# Computational Notebook: A Helical Minibinder on a Tyrosine-Marked Reductase Site

A tyrosine on a surface loop is the landmark of this site: a broad aromatic ring with a polar tip, flanked by a second tyrosine two residues earlier. The protein that carries it is an NADPH-dependent FMN reductase-like domain-containing protein from Gammaproteobacteria. Nothing here was tested at the bench; structures and binding effects alike are a model's predictions.

Target sequence: MSSVVLFSSANKQGNTAQVVQALAQQVSLKVINLDELSITPYNYANQYPQDDFYPLVETLLSADNIIFASPIYWHCPTAQMKAFMDRMTELLDVSHLKPKARALANKRGFIISSSAQAEVCPIFESIFAKMYRYYDMSYQGNLHGDFSSGQANIDSNALLKFAQQLDAAKRPCNNATSITSI

Starting binder sequence: GDEEEAERLRRKIYRHERRMQFFDASDDEEDIKAFWRFVDAGDEAEEKASPEEREAFIAELDRRLEEVKARAAQ

Modelled complex:
Amino acid sequence: MSSVVLFSSANKQGNTAQVVQALAQQVSLKVINLDELSITPYNYANQYPQDDFYPLVETLLSADNIIFASPIYWHCPTAQMKAFMDRMTELLDVSHLKPKARALANKRGFIISSSAQAEVCPIFESIFAKMYRYYDMSYQGNLHGDFSSGQANIDSNALLKFAQQLDAAKRPCNNATSITSI
Amino acid sequence: GDEEEAERLRRKIYRHERRMQFFDASDDEEDIKAFWRFVDAGDEAEEKASPEEREAFIAELDRRLEEVKARAAQ
Repeated sequence: MSSVVLFSSANKQGNTAQVVQALAQQVSLKVINLDELSITPYNYANQYPQDDFYPLVETLLSADNIIFASPIYWHCPTAQMKAFMDRMTELLDVSHLKPKARALANKRGFIISSSAQAEVCPIFESIFAKMYRYYDMSYQGNLHGDFSSGQANIDSNALLKFAQQLDAAKRPCNNATSITSI
Repeated sequence: GDEEEAERLRRKIYRHERRMQFFDASDDEEDIKAFWRFVDAGDEAEEKASPEEREAFIAELDRRLEEVKARAAQ
């Protein structure tokens, strides 16, 4: 199973990065730092300069598991991650891009978060679960780092369970046809 | 011209807002999939649709939205 992590944080060596690094010791991950990419925010006209959005979409389409990794800021992900999430709307707005939006279907969706709270914020989790469902993806769960004590505290059983979910084999699809257009 | 493009944009915003309201009001996966098939067909046809066809699509979009809102209120 191939896994892509879309990472964003105000601190590249902070608590969320530590959670991602701990997971990377258990499974193979491709980690993309959104903060290093140029993603123009969504606009209704869908008029954008050439930026990193389309290559990033191709990377997501090539993966079995998609993981958004962000600290929780005001119940939400980082502004950069939200800009990417908003820009995903272009795939549904533009006719020649719509097949790419539909090709996300049945991919497995995950989140990684960190905060000063023991558990993931339910609002944060719901934002991603609803986004995944919007693209007909399957939300599988979260891995949360608690840094209330000043250091990321990652439950080792939760880490191993999350890693095992990333390696889980998909059930065979009864539909023999796959769409690989665009 | 500019007025025609402005109308196209207004229609797009209207559809975008209604799609999100439907998705937020529904918790039934089969209803959502059926709704997306309807929306995708309408989006594909939109540029070549007559004014009457566009009005009919909007009327059906609004009808589906009102139906899902009514079910959610029960």

The landmark is the target's Tyr44, with Tyr42 beside it. Around them lie an acid, Asp93, and a basic stretch made of Lys98, Arg102, Lys130 and Arg133. Tyr134 adds a second aromatic surface, and Asn106 and Asp136 close off one edge.

The binder is a 74-residue minibinder. In the starting model its helix 1 lays Leu9, Lys12, Ile13 and His16 along the tyrosine loop, with Arg19 paired to target Asp93. Met20 and Phe23 reach Tyr134. Helix 2 brings Trp36 to Arg102 and Tyr134, while Asp40 and Asp43 face the basic residues. Each round edits the template, meaning the best design so far.

## Round 1: I13W

The edit replaces Ile13, on the binder's helix 1, with tryptophan. The isoleucine rests its greasy side chain against target Tyr44.

The entry for I13W lists its predicted effect on binding as unfavorable, so the template stays as it was. The model settles on no reliable placement for Trp13, so its contacts can't be read. A likely reason is size: tryptophan is much bulkier than isoleucine and may not fit the same space.

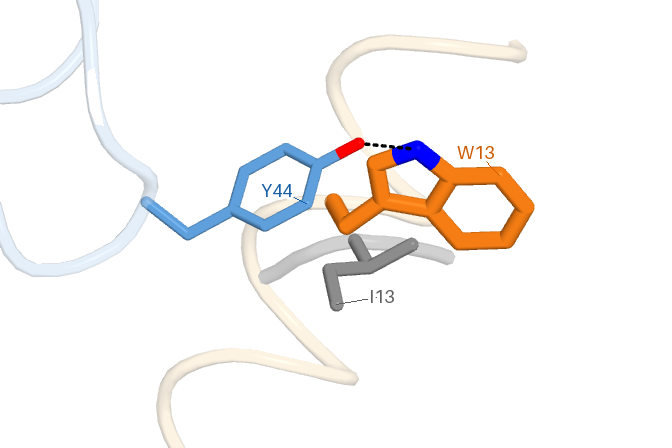
Close-up of I13W near target Tyr44, with the old side chain gray, the new one orange and the target's residue blue. The close-ups each come from a single predicted structure, whose polar contacts are dashed; the text goes by what most predictions agree on, which may be fewer bonds.

## Round 2: K12R + D40G

Two edits arrive together. Lys12, on helix 1, hydrogen-bonds to the backbone of target Tyr44 and pairs with target Asp93. Asp40, on helix 2, forms salt bridges with target Lys98 and Arg102.

Against the target, the K12R + D40G form is predicted to perform worse than the template, which is kept. Neither new residue is placed with confidence. Glycine has no side chain with which to hold a salt bridge, which may account for some of the loss, but the pair can't be separated here.

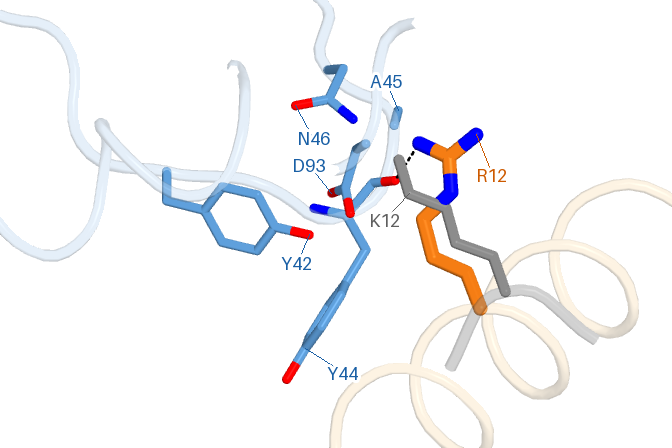
Close-up of K12R, with target Tyr42, Tyr44, Ala45, Asn46 and Asp93.

## Round 3: I13R

Back at position 13, the edit swaps the isoleucine that packs against target Tyr44 for a long, positively charged arginine.

With I13R, the model suggests, the binder may well bind the target less avidly. The template is unchanged. Arg13 has no trustworthy position in the model. The probable problem is that a charged side chain replaces a greasy one where the old contact was nonpolar packing.

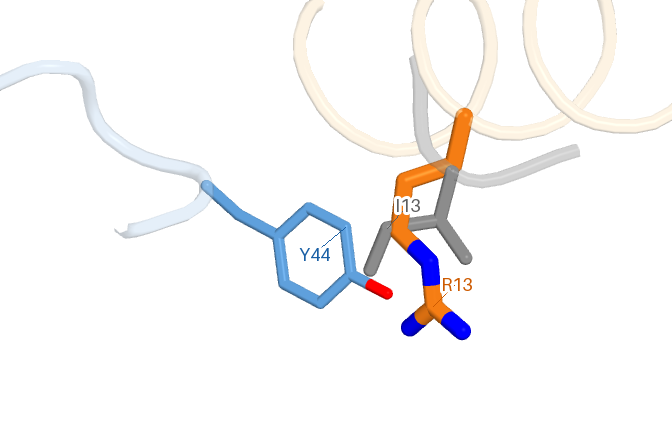
Close-up of I13R, with target Tyr44.

## Round 4: F23L

Phe23 sits near the end of helix 1, its ring against target Lys130, Arg133 and Tyr134. The edit makes it leucine, which is still greasy but smaller and not aromatic.

F23L probably impairs binding, by the model's reckoning, and the template stands. The pose of Leu23 is uncertain. The loss plausibly reflects the missing ring, whose flat face suits both a tyrosine and positively charged neighbors.

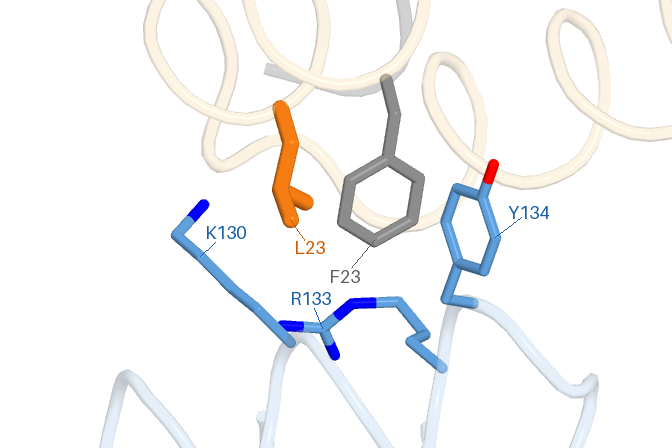
Close-up of F23L, with target Lys130, Arg133 and Tyr134.

## Round 5: I58V

Ile58 lies on helix 3, away from the interface, and has no steady contact with the target. The edit trims it to valine.

Once I58V is made, the binder is predicted to grip the target about as tightly as the template does. The edit isn't carried forward. Val58 has no steady target contact either, and a small change between two greasy residues outside the interface would be expected to matter little.

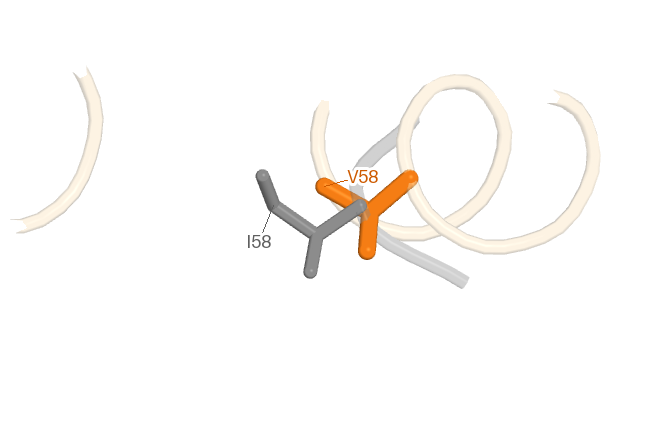
Close-up of I58V, with no target residue near enough to be drawn.

## Round 6: I13Q

Position 13 again, where isoleucine packs on target Tyr44. This time the edit brings in glutamine, polar but uncharged.

The binder with I13Q should, on the model's ranking, bind the target less avidly than the template, which remains in place. Gln13 can't be placed confidently. Polarity is the likely fault: an amide replaces a purely greasy surface.

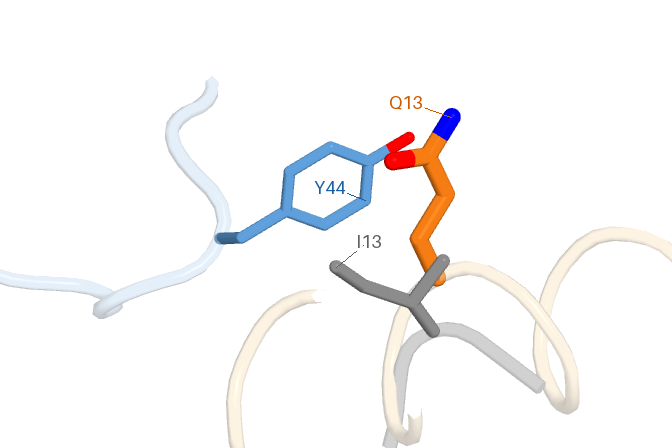
Close-up of I13Q, with target Tyr44.

## Round 7: I32D

Ile32, on helix 2, only grazes target Arg133. The edit puts aspartate there, offering a negative charge near a positive one.

The entry for I32D lists its predicted effect on binding as unfavorable, and the template holds. No dependable pose emerges for Asp32. Opposite charges might have been expected to help, so the contacts leave this result unexplained.

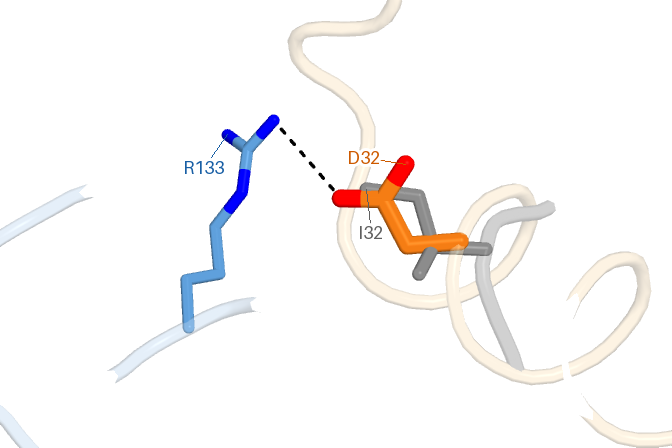
Close-up of I32D, with target Arg133.

## Round 8: E29R

Glu29 opens the binder's helix 2 close to target Asp136, acid facing acid. The edit reverses the charge, from glutamate to arginine.

Against the target, the E29R form is predicted to perform better than the template, and it becomes the new template. Arg29 forms a salt bridge with target Asp136 and a hydrogen bond to target Asn106. Replacing repulsion with attraction is the likely reason.

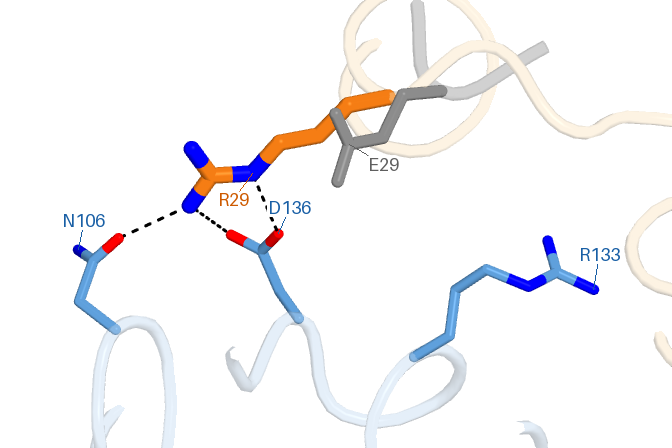
Close-up of E29R, with target Asn106, Arg133 and Asp136.

## Round 9: D27E

Asp27 lies in the loop between helices 1 and 2. In the current template it makes only slight contact with target Arg133. The edit lengthens it to glutamate and keeps the negative charge.

With D27E, the model suggests, the binder may well bind the target more avidly, and the edit is carried forward. Yet Glu27 has no steady contact with the target, so the interface doesn't show where the gain comes from.

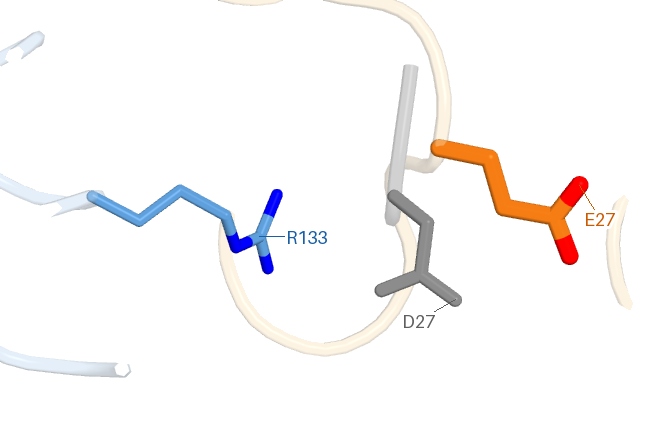
Close-up of D27E, with target Arg133.

## Round 10: I32R

Ile32 still does little more than brush target Arg133. The edit gives it an arginine, the same charge as its neighbor on the target.

I32R probably makes no difference to binding, as modelled, and isn't adopted. Arg32 lies against target Arg133 despite the like charges. Elsewhere, binder Trp36 gains a hydrogen bond to the backbone of target Tyr134, while Phe23 loses its packing on Arg133. These gains and losses may roughly cancel.

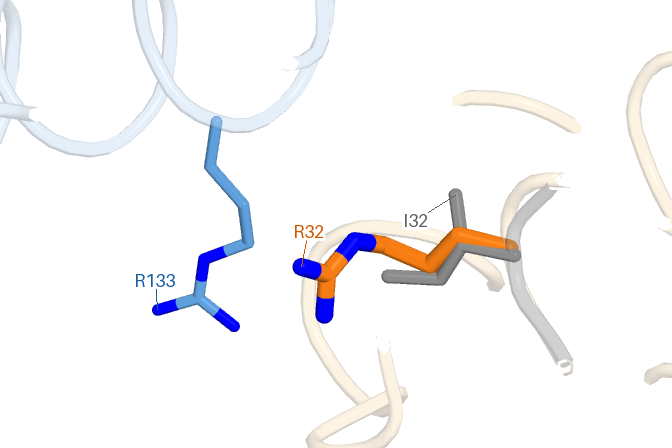
Close-up of I32R, with target Arg133.

## Round 11: I13R + K33M

This round pairs arginine at position 13, in place of the isoleucine on target Tyr44, with methionine at position 33. Lys33, on helix 2, lightly touches target Asp136.

Once I13R + K33M is made, the binder is predicted to grip the target far more loosely than the template does, and the template stays. Neither new side chain has a confident position. Methionine gives up a positive charge near an acid, which may add to the harm, but K33M is never tried alone.

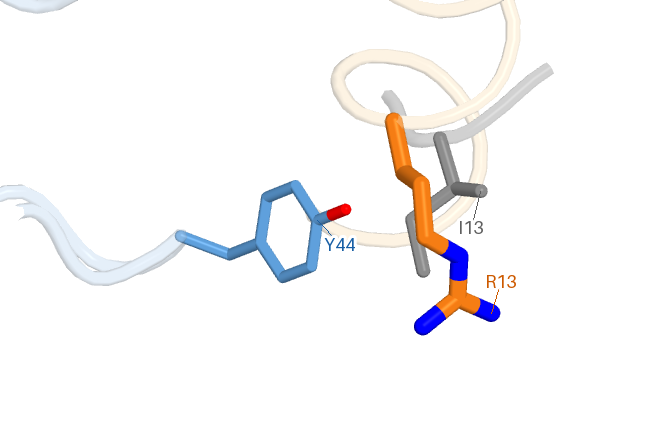
Close-up of I13R, with target Tyr44.

## Round 12: L9I

Leu9, near the start of helix 1, packs on target Tyr44. The edit exchanges it for isoleucine, equally greasy but branched closer to the backbone.

The binder with L9I should, by prediction, bind the target more avidly than the template, and it takes over as template. Ile9 keeps the packing on Tyr44. Binder Arg19 also no longer sits close to target Lys98, and relief from that like-charge contact may contribute.

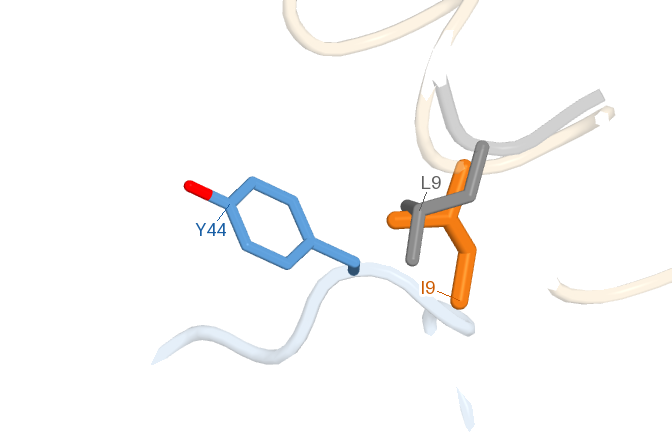
Close-up of L9I, with target Tyr44.

## Round 13: R29K

Arg29 now holds target Asp136 by a salt bridge and target Asn106 by a hydrogen bond. The edit changes it to lysine, preserving the positive charge.

The entry for R29K lists its predicted effect on binding as strongly unfavorable, and the template is retained. Lys29 scarcely meets Asp136 and loses Asn106, while binder Arg19 loses its salt bridge with target Asp93. Positive charge alone seems not to be enough; arginine's larger, multi-pronged polar group appears to matter.

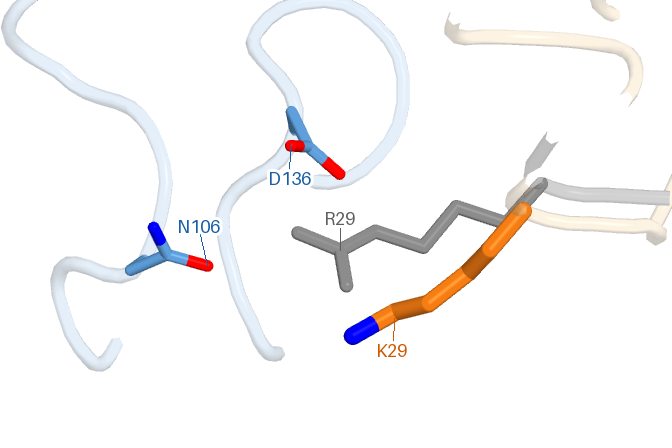
Close-up of R29K, with target Asn106 and Asp136.

## Round 14: I13V

Ile13 packs on target Tyr44. The edit shortens it slightly, to valine.

Against the target, the I13V form is predicted to perform on a par with the template, which is left unchanged. Val13 still packs on Tyr44. Being greasy, branched and close in size to isoleucine, it probably does much the same job.

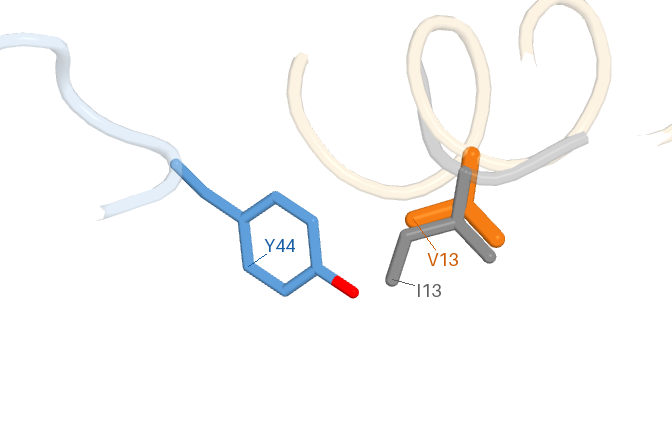
Close-up of I13V, with target Tyr44.

## Round 15: K12Q + R19H

Both edits remove a strongly basic residue from helix 1. Lys12 pairs with target Asp93 and hydrogen-bonds to the backbone of Tyr44. Arg19 also pairs with Asp93, and hydrogen-bonds to target Tyr134.

With K12Q + R19H, the model suggests, the binder may well bind the target more avidly; both edits enter the template. Gln12 hydrogen-bonds to target Tyr42 and Asp93, His19 makes only marginal contact with Tyr134, and binder Arg8 gains a hydrogen bond to the backbone of Tyr44. The new hydrogen bonds may outweigh the lost salt bridges, though the share of each edit is unknown.

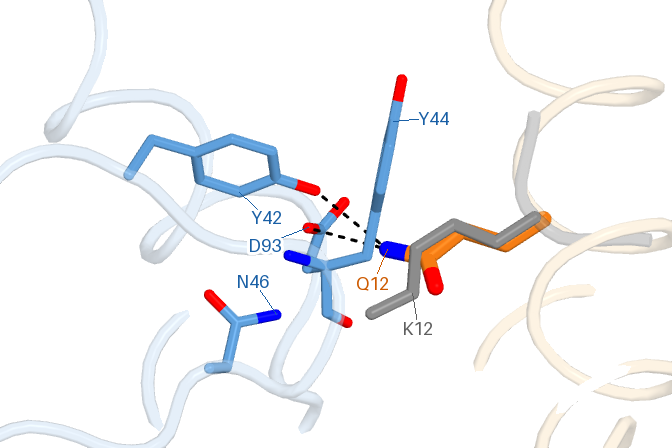
Close-up of K12Q, with target Tyr42, Tyr44, Asn46 and Asp93.

## Round 16: I13R

Arginine is tried at position 13 once more, now on the updated template. Ile13 still packs on target Tyr44.

I13R probably impairs binding, according to the model, and is left out. This time Arg13 is placed, and it does pack on Tyr44. However, binder Asp24 loses its salt bridge with target Lys130, a plausible part of the cost.

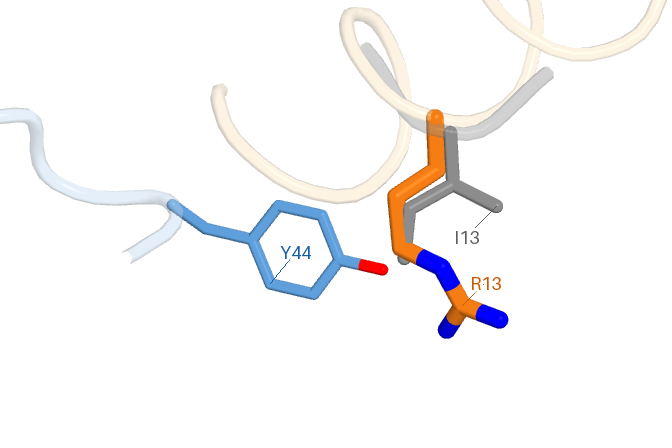
Close-up of I13R, with target Tyr44.

## Round 17: I32R + E46D

Arginine returns at position 32, joined by a glutamate-to-aspartate edit at position 46. Both sites are on helix 2, and neither old residue has a steady target contact in this template.

Once I32R + E46D is made, the binder is predicted to grip the target far more loosely than the template does, so the template remains. Arg32 crowds target Arg133, like charge against like, and Asp46 touches nothing steadily. His19 and Gln12 gain contacts, but Phe23 leaves target Lys130 and Trp36 loses Tyr134. Those losses likely weigh most; which edit causes them is unresolved.

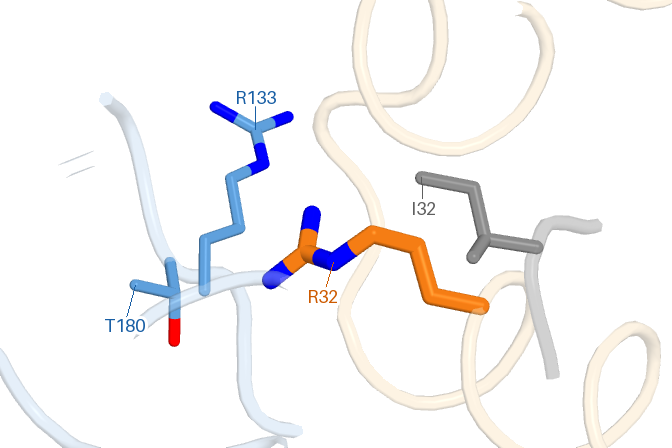
Close-up of I32R, with target Arg133 and Thr180.

## Round 18: R37D

Arg37, on helix 2, has no steady contact with the target. The edit reverses its charge, to aspartate.

The binder with R37D should, on the model's ranking, bind the target less avidly than the template, and the edit is dropped. Asp37 makes no steady contact either, so the interface offers no explanation.

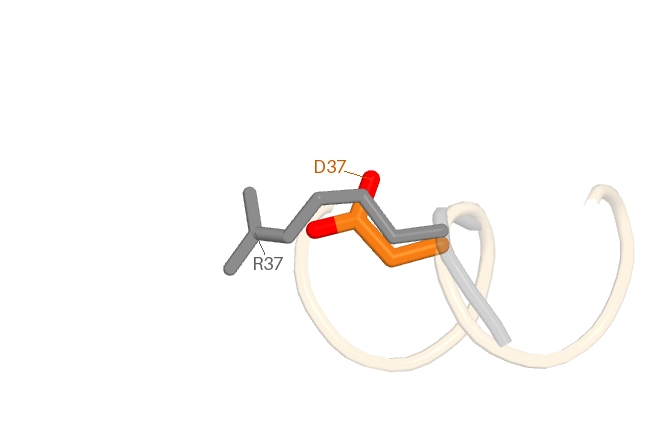
Close-up of R37D, with no target residue near enough to be drawn.

## The Final Design

The overall best is the template from round 15, which carries E29R, D27E, L9I, K12Q and R19H. It is predicted to bind far better than the starting design, and its modelled interface is confident.

Final binder sequence: GDEEEAERIRRQIYRHERHMQFFDASEDREDIKAFWRFVDAGDEAEEKASPEEREAFIAELDRRLEEVKARAAQ

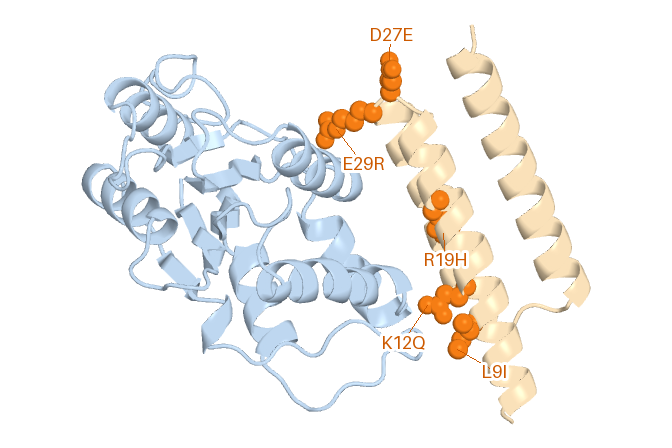
The whole final complex, with the target pale blue, the binder pale orange, and the side chains that differ from the start shown as orange spheres.

## What This Target Wants from a Binder

The predictions favor a greasy patch on helix 1 against target Tyr44. Position 13 wants a mid-sized branched side chain: isoleucine and valine rank alike, while tryptophan, glutamine and arginine all rank lower. At position 9, isoleucine is favored over leucine. Position 12 can serve with a neutral hydrogen-bonding side chain facing Tyr42 and Asp93, though glutamine there was tested only alongside R19H.

Position 23 favors phenylalanine over leucine beside Lys130, Arg133 and Tyr134. In the final model Trp36 complements it on Tyr134, though Trp36 itself was never varied. Acids at 24, 40 and 43 answer the target's basic residues; of these only Asp40 was edited, and never alone.

Position 29 gives the clearest lesson about charge. Arginine, reaching both Asp136 and Asn106, is favored over glutamate, and strongly over lysine.

The predictions advise against polar or oversized residues at 13, an acid at 29 and aspartate at 32. Arginine at 32 brings no gain alone and accompanies a large loss when paired with E46D. Positions without direct contact still deserve care: D27E ranks better and R37D worse, for reasons the modelled contacts don't reveal.